An antibody Fv against a bacterial NifU domain protein

The target is a bacterial NIF system FeS cluster assembly NifU C-terminal domain-containing protein: MPEKVEAGLGREKVEAALDKVRPALQADGGDVELVDVKDGVVTVRLTGACGGCPMSTMTLRMGVERVLRQELPEVKKLVAV

The starting binder is an antibody Fv: VH: EVQLVQSGAEVKKPGASVKVSCKASGYTSTLDATHWVRQAPGQGLEWIGYIYHHFTITTYRRKFQGRVTMTADTSTSTVYMELSSLRSEDTAVYYCARFGYLDADDDEHYWGQGTLVTVSS VL: DVQVTQSPSSLSASVGDRVTITCRSSQSLTDDDEDVDLSWYLHKPGKAPQLLIYETSNRASGVPDRFSGSGSGTDFTLTISSLQPEDFATYYCQQEDLDAATFGQGTKVEIK

Co-folded model of the target and the binder:
């Protein structure tokens, strides 16, 4: 049976968009894990980022969200847990 | 330590274009945008837009849409801002800046030295 | 585009005075918008702007205790508890969000 194609924002699309930012996060010693996608809200976990990182958590979240929204205009908000 | 070094002053005629460079040295992150800000004589600071160096992601303030283009050369860690159709009102000091926020370490908020662009006939 | 309005546009004060500058954003900076930041800068002619306060209330490194920031929603305040000779400058608030890094029009603090 063919799987239902979700209209709008799904995990596969969000993972593909996050893959565009992962090299930059990894170069800074971090990474990102997708936790959930619901109602236009993308929940992620920023991992590996720690005391040696020269940028704030806010700066990282803003960078990831800006890339994500450019790739997926349907994204309403990025939440980091 | 991060340093932002801008190209030298320029004198332009109305209708011309100007391209200002901003070269970063020291540690920089690809997830911290490079912003451009200007200050005309007797005026306040005016944000123009930003570029993410490695993603070619740009956002421009609406009043500059269609006249500003920001580009980057990752091999030289240099960002460029080009402003076209220059008018006398575009006479200003143009700054590049990185607004990444860290705790109390002031090494993370960097401004270039400024580039004076004068537009006169 | 977000608008950021400072008040007053200028003020005269003496050394030792308490100075309060306010900043109002046309869009609310709510807790739900973790990607919005309000900063305060000091700017003197011929120099690059100097960061004083980031994330509403955090002093940047090397900034004296007399500078403090507060606020929420659309209304934010920079307070200088006891003005010093080196504090005569123009002050800007800046709101950074996903779409812009908007500056207020500035507040010039002059010696009385």
């Amino acid at each position: 049976m063919p799987e239902k194609v979700e209209a709008g924002l799904g995990r596969e699309k969000v993972e593909a968009a996050l893959d565009k930012v992962r090299p930059a996060l990894q170069a800074d010693g971090g990474d990102v894990e997708l936790v959930d996608v619901k109602d236009g809200v993308v929940t992620v976990r920023l991992t590996g980022a720690c005391g040696g990182c020269p940028m704030s958590t806010m700066t990282l979240r803003m960078g990831v969200e800006r890339v994500l929204r450019q790739e997926l205009p349907e994204v309403k908000k990025l939440v980091a847990v | 330590e991060v340093q932002l070094v801008q190209s030298g002053a320029e004198v332009k005629k109305p209708g011309a274009s100007v391209k200002v460079s901003c070269k970063a040295s020291g540690y920089t992150s690809t997830l911290d945008a490079t912003h451009w800000v200007r200050q005309a004589p007797g005026q306040g600071l005016e944000w123009i837009g930003y570029i993410y160096h490695h993603f070619t992601i740009t956002t421009y303030r609406r009043k500059f849409q269609g006249r500003v283009t920001m580009t980057a050369d990752t091999s030289t860690s240099t960002v460029y801002m080009e402003l076209s159709s220059l008018r006398s009102e575009d006479t200003a000091v143009y700054y590049c800046a990185r607004f990444g926020y860290l705790d109390a370490d002031d090494d993370e908020h960097y401004w270039g030295q400024g580039t004076l662009v004068t537009v006169s006939s | 585009d977000v608008q950021v309005t400072q008040s007053p546009s200028s003020l005269s004060a003496s050394v030792g005075d308490r100075v309060t500058i306010t900043c109002r954003s046309s869009q609310s900076l709510t807790d739900d918008d973790e990607d919005v930041d309000l900063s305060w800068y000091l700017h003197k002619p011929g120099k690059a702007p100097q960061l004083l306060i980031y994330e509403t209330s955090n002093r940047a490194s090397g900034v004296p205790d007399r500078f403090s920031g507060s606020g929420s929603g659309t209304d934010f305040t920079l307070t200088i508890s006891s003005l010093q000779p080196e504090d005569f400058a123009t002050y800007y608030c800046q709101q950074e969000d996903l779409d812009a890094a908007t500056f207020g029009q500035g507040t010039k603090v002059e010696i009385k």

Numbering is sequential along each chain. Binder residues are marked VH or VL, and unmarked residues belong to the target. The site is mostly helical, with a nonpolar surface formed by Val21, Ala24, Leu25, Gly63 and Val67. Around it lie Asp28, the loop from Cys53 to Ser56, and a stretch that mixes Met58 and Met62 with Arg61, Glu65, Arg66 and Arg69.

All structures and binding outcomes here are computer predictions, not measurements. Each round alters the parent sequence, the best design up to that point.

Round 1 changes VH serine 29 to isoleucine, VH tyrosine 101 to arginine and VH glutamate 108 to serine. Predicted affinity falls sharply. In the parent sequence, VH Ser29 hydrogen bonds to Asp28, and the VH Tyr101 backbone bonds to Ser56 and Thr59. Isoleucine lacks serine's hydroxyl, which may matter, but the variant cannot be placed reliably on the target.

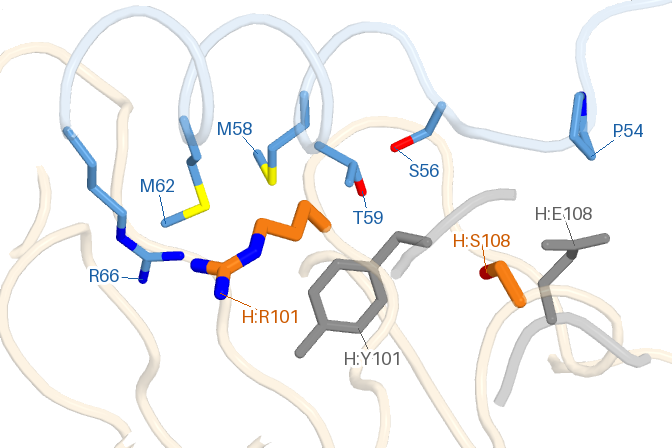
VH tyrosine 101 to arginine and VH glutamate 108 to serine, overlaid on the parent pose, with old side chains gray, new ones orange and target residues, including Ser56 and Thr59, blue. Only one of the repeated predictions is pictured each time, with dashes for its possible hydrogen bonds; the text follows the consensus of the predictions, so the two can differ.

Round 2 changes VH aspartate 32 to tyrosine, VH tyrosine 52 to phenylalanine and VL aspartate 35 to threonine. The set is predicted to weaken binding. VH Tyr32 loses the aspartate's packing against Met55 and Thr59, VH Phe52 leaves Gly63 and Arg66 for Met55, and VL Thr35 cannot keep the salt bridge to Arg61. The binder shifts, and new contacts with Ala24 and Leu25 apparently fail to compensate.

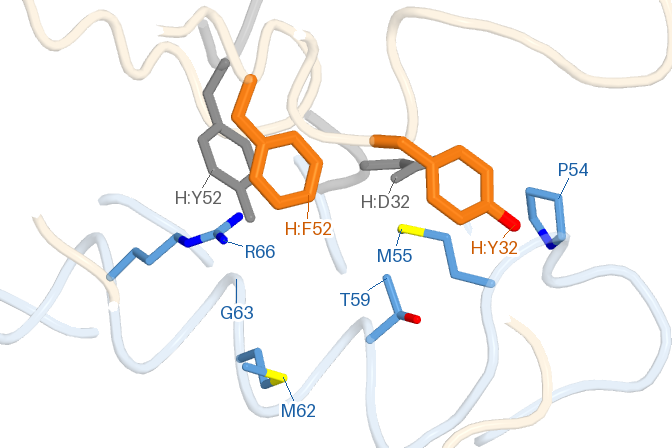
VH tyrosine 52 to phenylalanine and VH aspartate 32 to tyrosine, with Met55, Thr59 and Arg66.

Round 3 takes VH serine 29 to threonine, VH leucine 31 to valine and VL leucine 98 to lysine. This variant is predicted to bind worse. VH Thr29 only grazes Asp28, although VH Thr30 now bonds to it, and the shorter VH Val31 no longer reaches Ala24. VL Lys98 gives up packing on Met62 and Arg66 and brings a positive charge near Arg69, a likely repulsion.

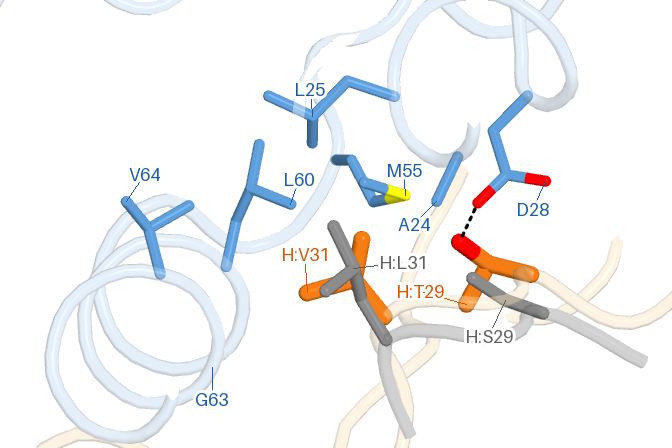
VH leucine 31 to valine and VH serine 29 to threonine, with Ala24, Leu25 and Asp28.

Round 4 changes VH serine 29 to glycine, VH tyrosine 50 to asparagine and VH tyrosine 52 to alanine. Together they are expected to hurt. Both CDR-H2 tyrosines lie against Arg66 and hydrogen bond to it in the parent sequence. VH Asn50 keeps a bond, but the aromatic packing, well suited to arginine's flat guanidinium group, disappears. VH Gly29 loses the Asp28 bond, and the binder moves.

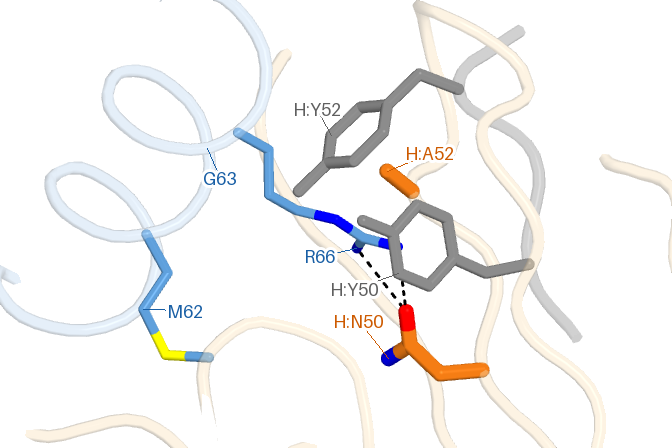
VH tyrosine 52 to alanine and VH tyrosine 50 to asparagine, with Met62, Gly63 and Arg66.

Round 5 converts VH serine 29 to aspartate, VH leucine 31 to histidine and VL glutamate 34 to aspartate. By the model, the variant is far less likely to bind. No dependable complex emerges, but the old contacts suggest two difficulties: VH Asp29 would face the like charge of Asp28, and polar VH His31 would occupy leucine's nonpolar seat on Ala24, Leu25 and Gly63.

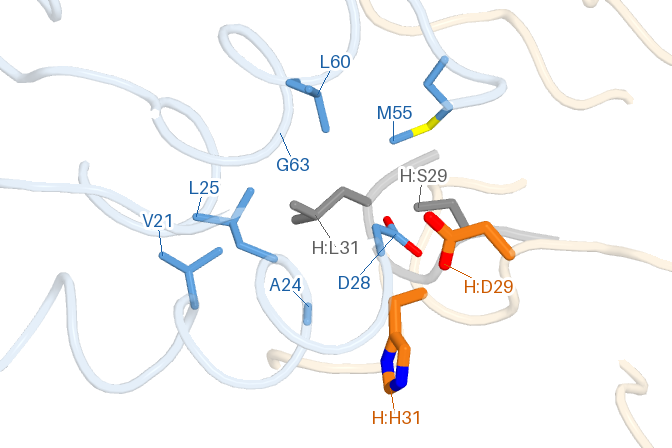
VH leucine 31 to histidine and VH serine 29 to aspartate, overlaid on the parent pose, with Ala24, Leu25 and Asp28.

Round 6 changes VH alanine 33 to tyrosine, VL glutamate 34 to glutamine and VL glutamate 55 to tyrosine. Predicted affinity falls. Beforehand, VH Ala33 brushes Arg66, the VL Glu34 backbone bonds to Arg61, and VL Glu55 rests on Met58. The added rings might crowd the interface, though the variant's placement is too uncertain to tell.

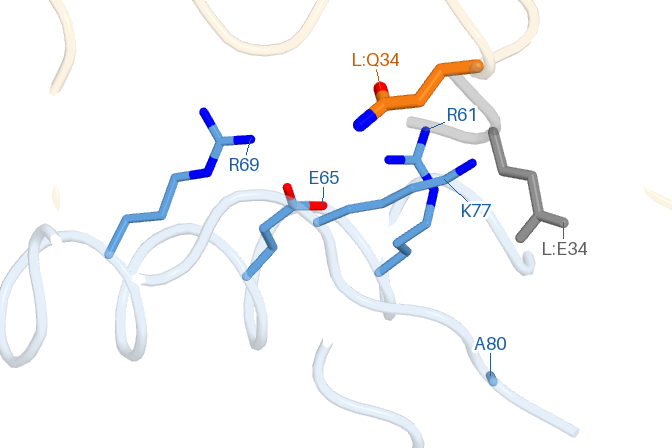
VL glutamate 34 to glutamine, with Arg61, Glu65 and Lys77.

Round 7 takes VH tyrosine 52 to glutamate, VH histidine 109 to aspartate and VL glutamate 34 to glycine. The combination is predicted to weaken binding. VH Glu52 still touches Arg66 but loses the hydrogen bond and the Gly63 contact as the binder shifts, so opposite charge seems a poor substitute for the phenol ring. VL Gly34 loses the Arg61 bond, and VH position 109 makes no lasting contact either way.

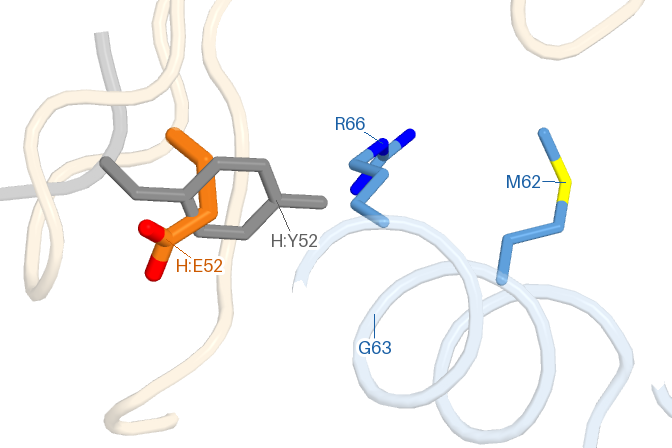
VH tyrosine 52 to glutamate, with Met62, Gly63 and Arg66.

Round 8 changes VH tyrosine 52 to phenylalanine, VL glutamate 34 to aspartate and VL glutamate 55 to lysine. The result is predicted to bind worse. VH Phe52 stays on Gly63 but releases Arg66, suggesting a role for the missing hydroxyl. The other changes may share the cost: VL Asp34 loses the backbone bond to Arg61, and VL Lys55 reverses a charge while remaining on Met58.

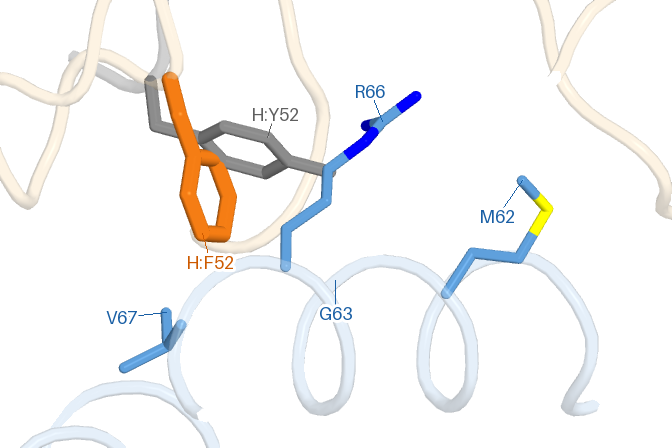
VH tyrosine 52 to phenylalanine, with Gly63, Arg66 and Val67.

Round 9 converts VH serine 29 to phenylalanine, VH glycine 100 to histidine and VL leucine 98 to asparagine. These changes are expected to hurt. VH Phe29 leaves Asp28 and Met55, while VH His100, like the glycine, only skims Thr59. VL Asn98 gains a hydrogen bond to Glu65 but loses Arg66 and Arg69. Its neighbors VL Glu96 and VL Asp97 also release Arg66, which probably loosens CDR-L3.

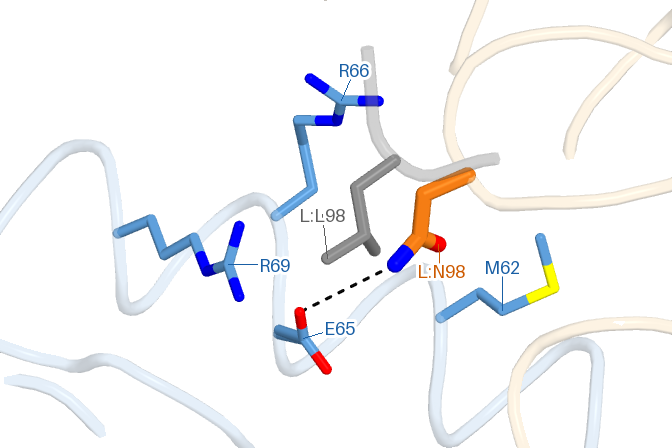
VL leucine 98 to asparagine, with Met62, Glu65, Arg66 and Arg69.

Round 10 changes VH leucine 102 to glycine, VH glutamate 108 to serine and VL aspartate 37 to tyrosine. The model makes this variant less likely to bind. VH Gly102 replaces glancing loop contacts with a backbone bond to Ser56. VL Tyr37 keeps Met58 and adds Met62 and a bond to Arg61, while VH position 108 stays out of contact. These gains do not explain the outcome.

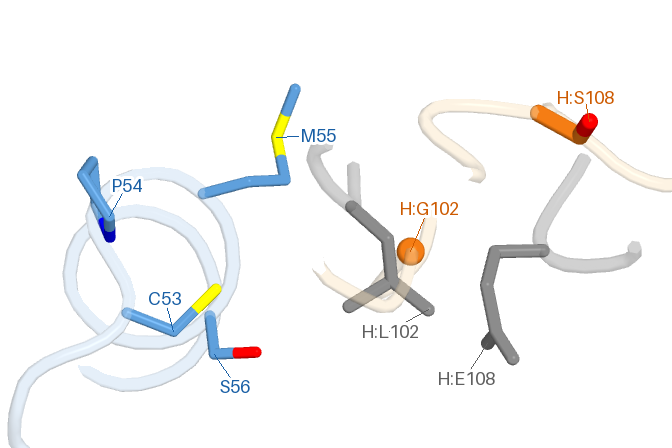
VH leucine 102 to glycine and VH glutamate 108 to serine, with the loop from Cys53 to Ser56.

Round 11 takes VH tyrosine 50 to phenylalanine, VL glutamate 55 to alanine and VL leucine 98 to arginine. Predicted affinity drops steeply. With no trustworthy placement, only the old contacts offer clues. VH Phe50 lacks a hydroxyl for Arg66, VL Ala55 offers less surface to Met58, and VL Arg98 would put positive charge beside Arg66 and Arg69.

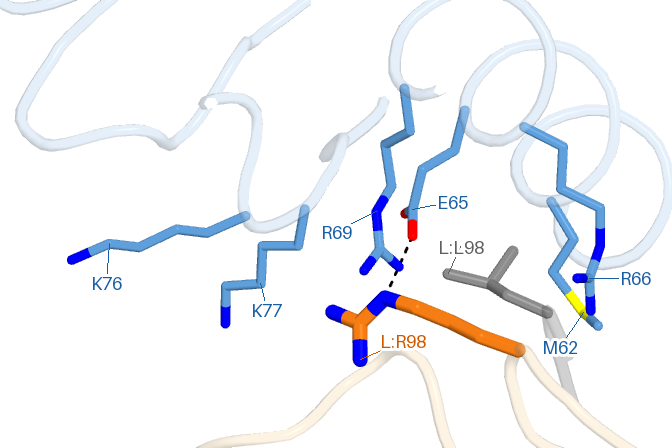
VL leucine 98 to arginine, with Glu65, Arg66 and Arg69.

Round 12 changes VH isoleucine 57 to leucine, VL aspartate 32 to serine and VL glutamate 34 to glycine. The set is predicted to strengthen binding, and all three enter the parent sequence. VH Leu57 keeps Val67 and Gln70 and, branching farther from the backbone, also reaches Arg66. The adjacent VH Thr56 gains a backbone bond to Gln70. These gains may outweigh the backbone bonds lost to Lys77, Arg61 and Thr59, but removing two acidic side chains from CDR-L1 could also contribute.

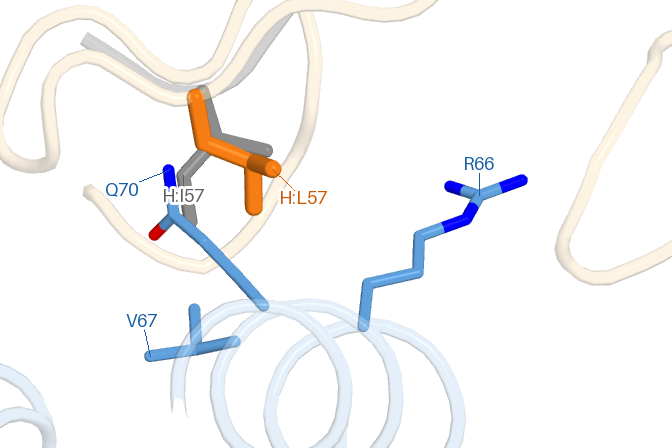
VH isoleucine 57 to leucine, with Arg66, Val67 and Gln70.

Round 13 converts VH leucine 31 to tyrosine, VH leucine 57 to alanine and VL glutamate 96 to methionine. The variant is predicted to bind much worse than the new parent sequence. VH Tyr31 retains Leu25 and Leu60 but loses Ala24 and Gly63, and VH Ala57 falls short of Val67 and Gln70. VL Met96 preserves packing on Met62 without the salt bridge to Arg66. The binder shifts, and VH Tyr27 loses its bond to Asp28.

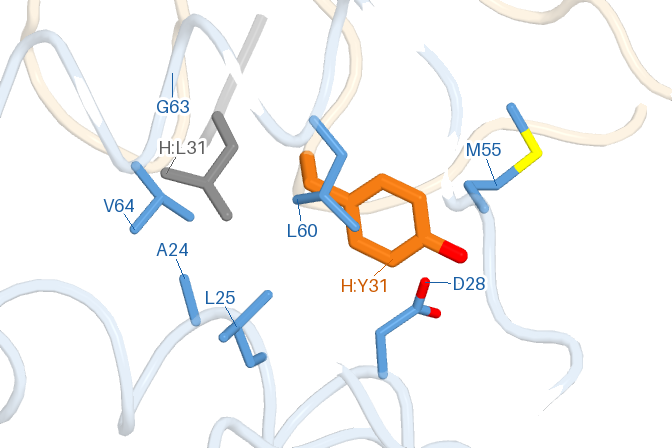
VH leucine 31 to tyrosine, with Ala24, Leu25, Leu60 and Gly63.

Round 14 changes VH threonine 30 to arginine, VH alanine 104 to serine and VL aspartate 97 to threonine. Predicted affinity rises, and the variant becomes the parent sequence. VH Arg30 lies against Ala24, which threonine only brushes. VL Thr97 keeps the Arg66 bond, which uses the backbone and needs no acidic side chain, and VH position 104 still has no stable contact. The added packing is a plausible cause, although no change is tested alone.

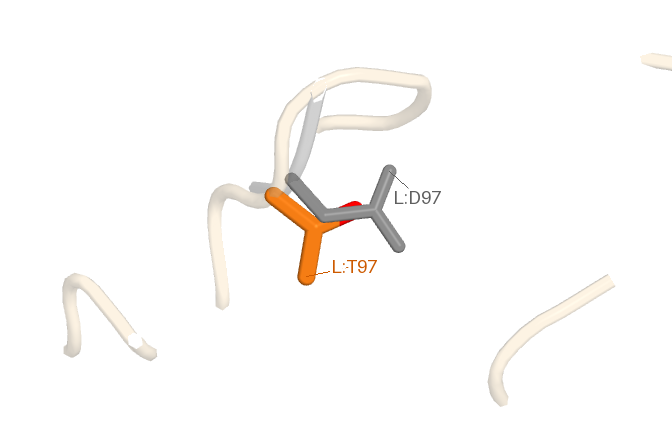
VL aspartate 97 to threonine, with no target residue near enough to be drawn.

Round 15 takes VH histidine 53 to proline, VH threonine 56 to serine and VL valine 36 to serine. The changes are expected to hurt greatly. Of the original residues, only VH Thr56 steadily contacts the target, through its backbone bond to Gln70. Proline may distort CDR-H2, but the variant has no reliable bound structure, so the cause remains open.

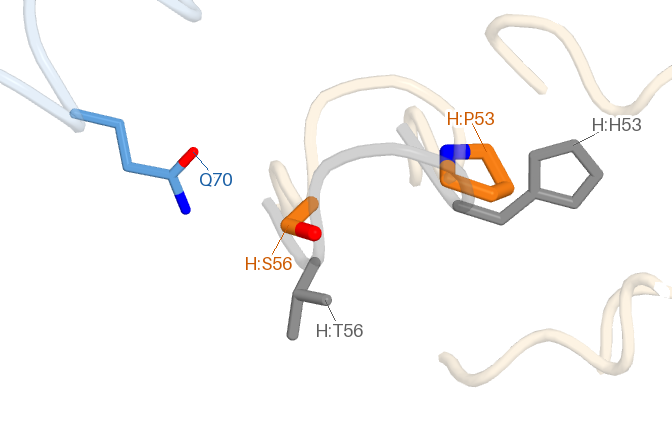
VH threonine 56 to serine and VH histidine 53 to proline, overlaid on the parent pose, with Gln70.

The best design overall carries the changes of rounds 12 and 14: VH: EVQLVQSGAEVKKPGASVKVSCKASGYTSRLDATHWVRQAPGQGLEWIGYIYHHFTLTTYRRKFQGRVTMTADTSTSTVYMELSSLRSEDTAVYYCARFGYLDSDDDEHYWGQGTLVTVSS VL: DVQVTQSPSSLSASVGDRVTITCRSSQSLTDSDGDVDLSWYLHKPGKAPQLLIYETSNRASGVPDRFSGSGSGTDFTLTISSLQPEDFATYYCQQETLDAATFGQGTKVEIK

It is predicted to bind far better than the starting Fv, with moderate confidence in the modelled interface.

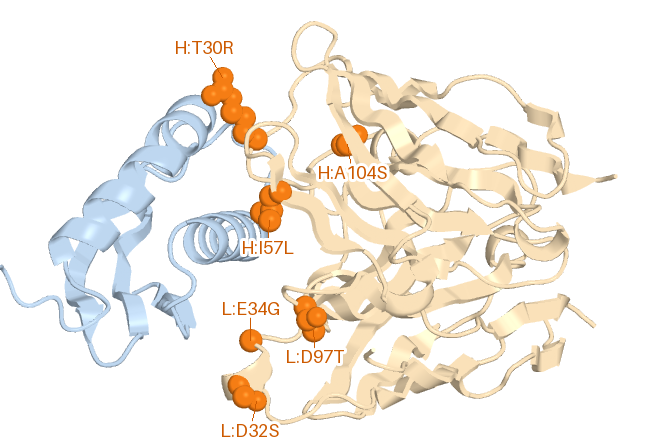
The final complex, with the target pale blue, the binder pale orange and side chains that differ from the start as orange spheres.

The predictions favor a binder that surrounds Arg66, with tyrosines at VH 50 and 52, glutamate at VL 96, and backbone hydrogen bonds from VL 97 and 98. They favor leucine at VH 31 for the patch around Leu25 and Gly63, at VH 57 for Val67 and Gln70, and at VL 98 against Glu65 and Arg69. Near Asp28 they favor VH Tyr27 and a small hydrogen bond donor, VH Ser29. The best design also keeps VL Asp35 paired with Arg61, rests VH Arg30 on Ala24 and has fewer acidic side chains in its VL loops.

Because the changes come in groups, each preference is an inference. On that footing, the predictions argue against removing the rings or hydroxyls beside Arg66, placing bulk or negative charge at VH 29, resizing VH Leu31, or putting positive charge at VL 98 next to the target's arginines.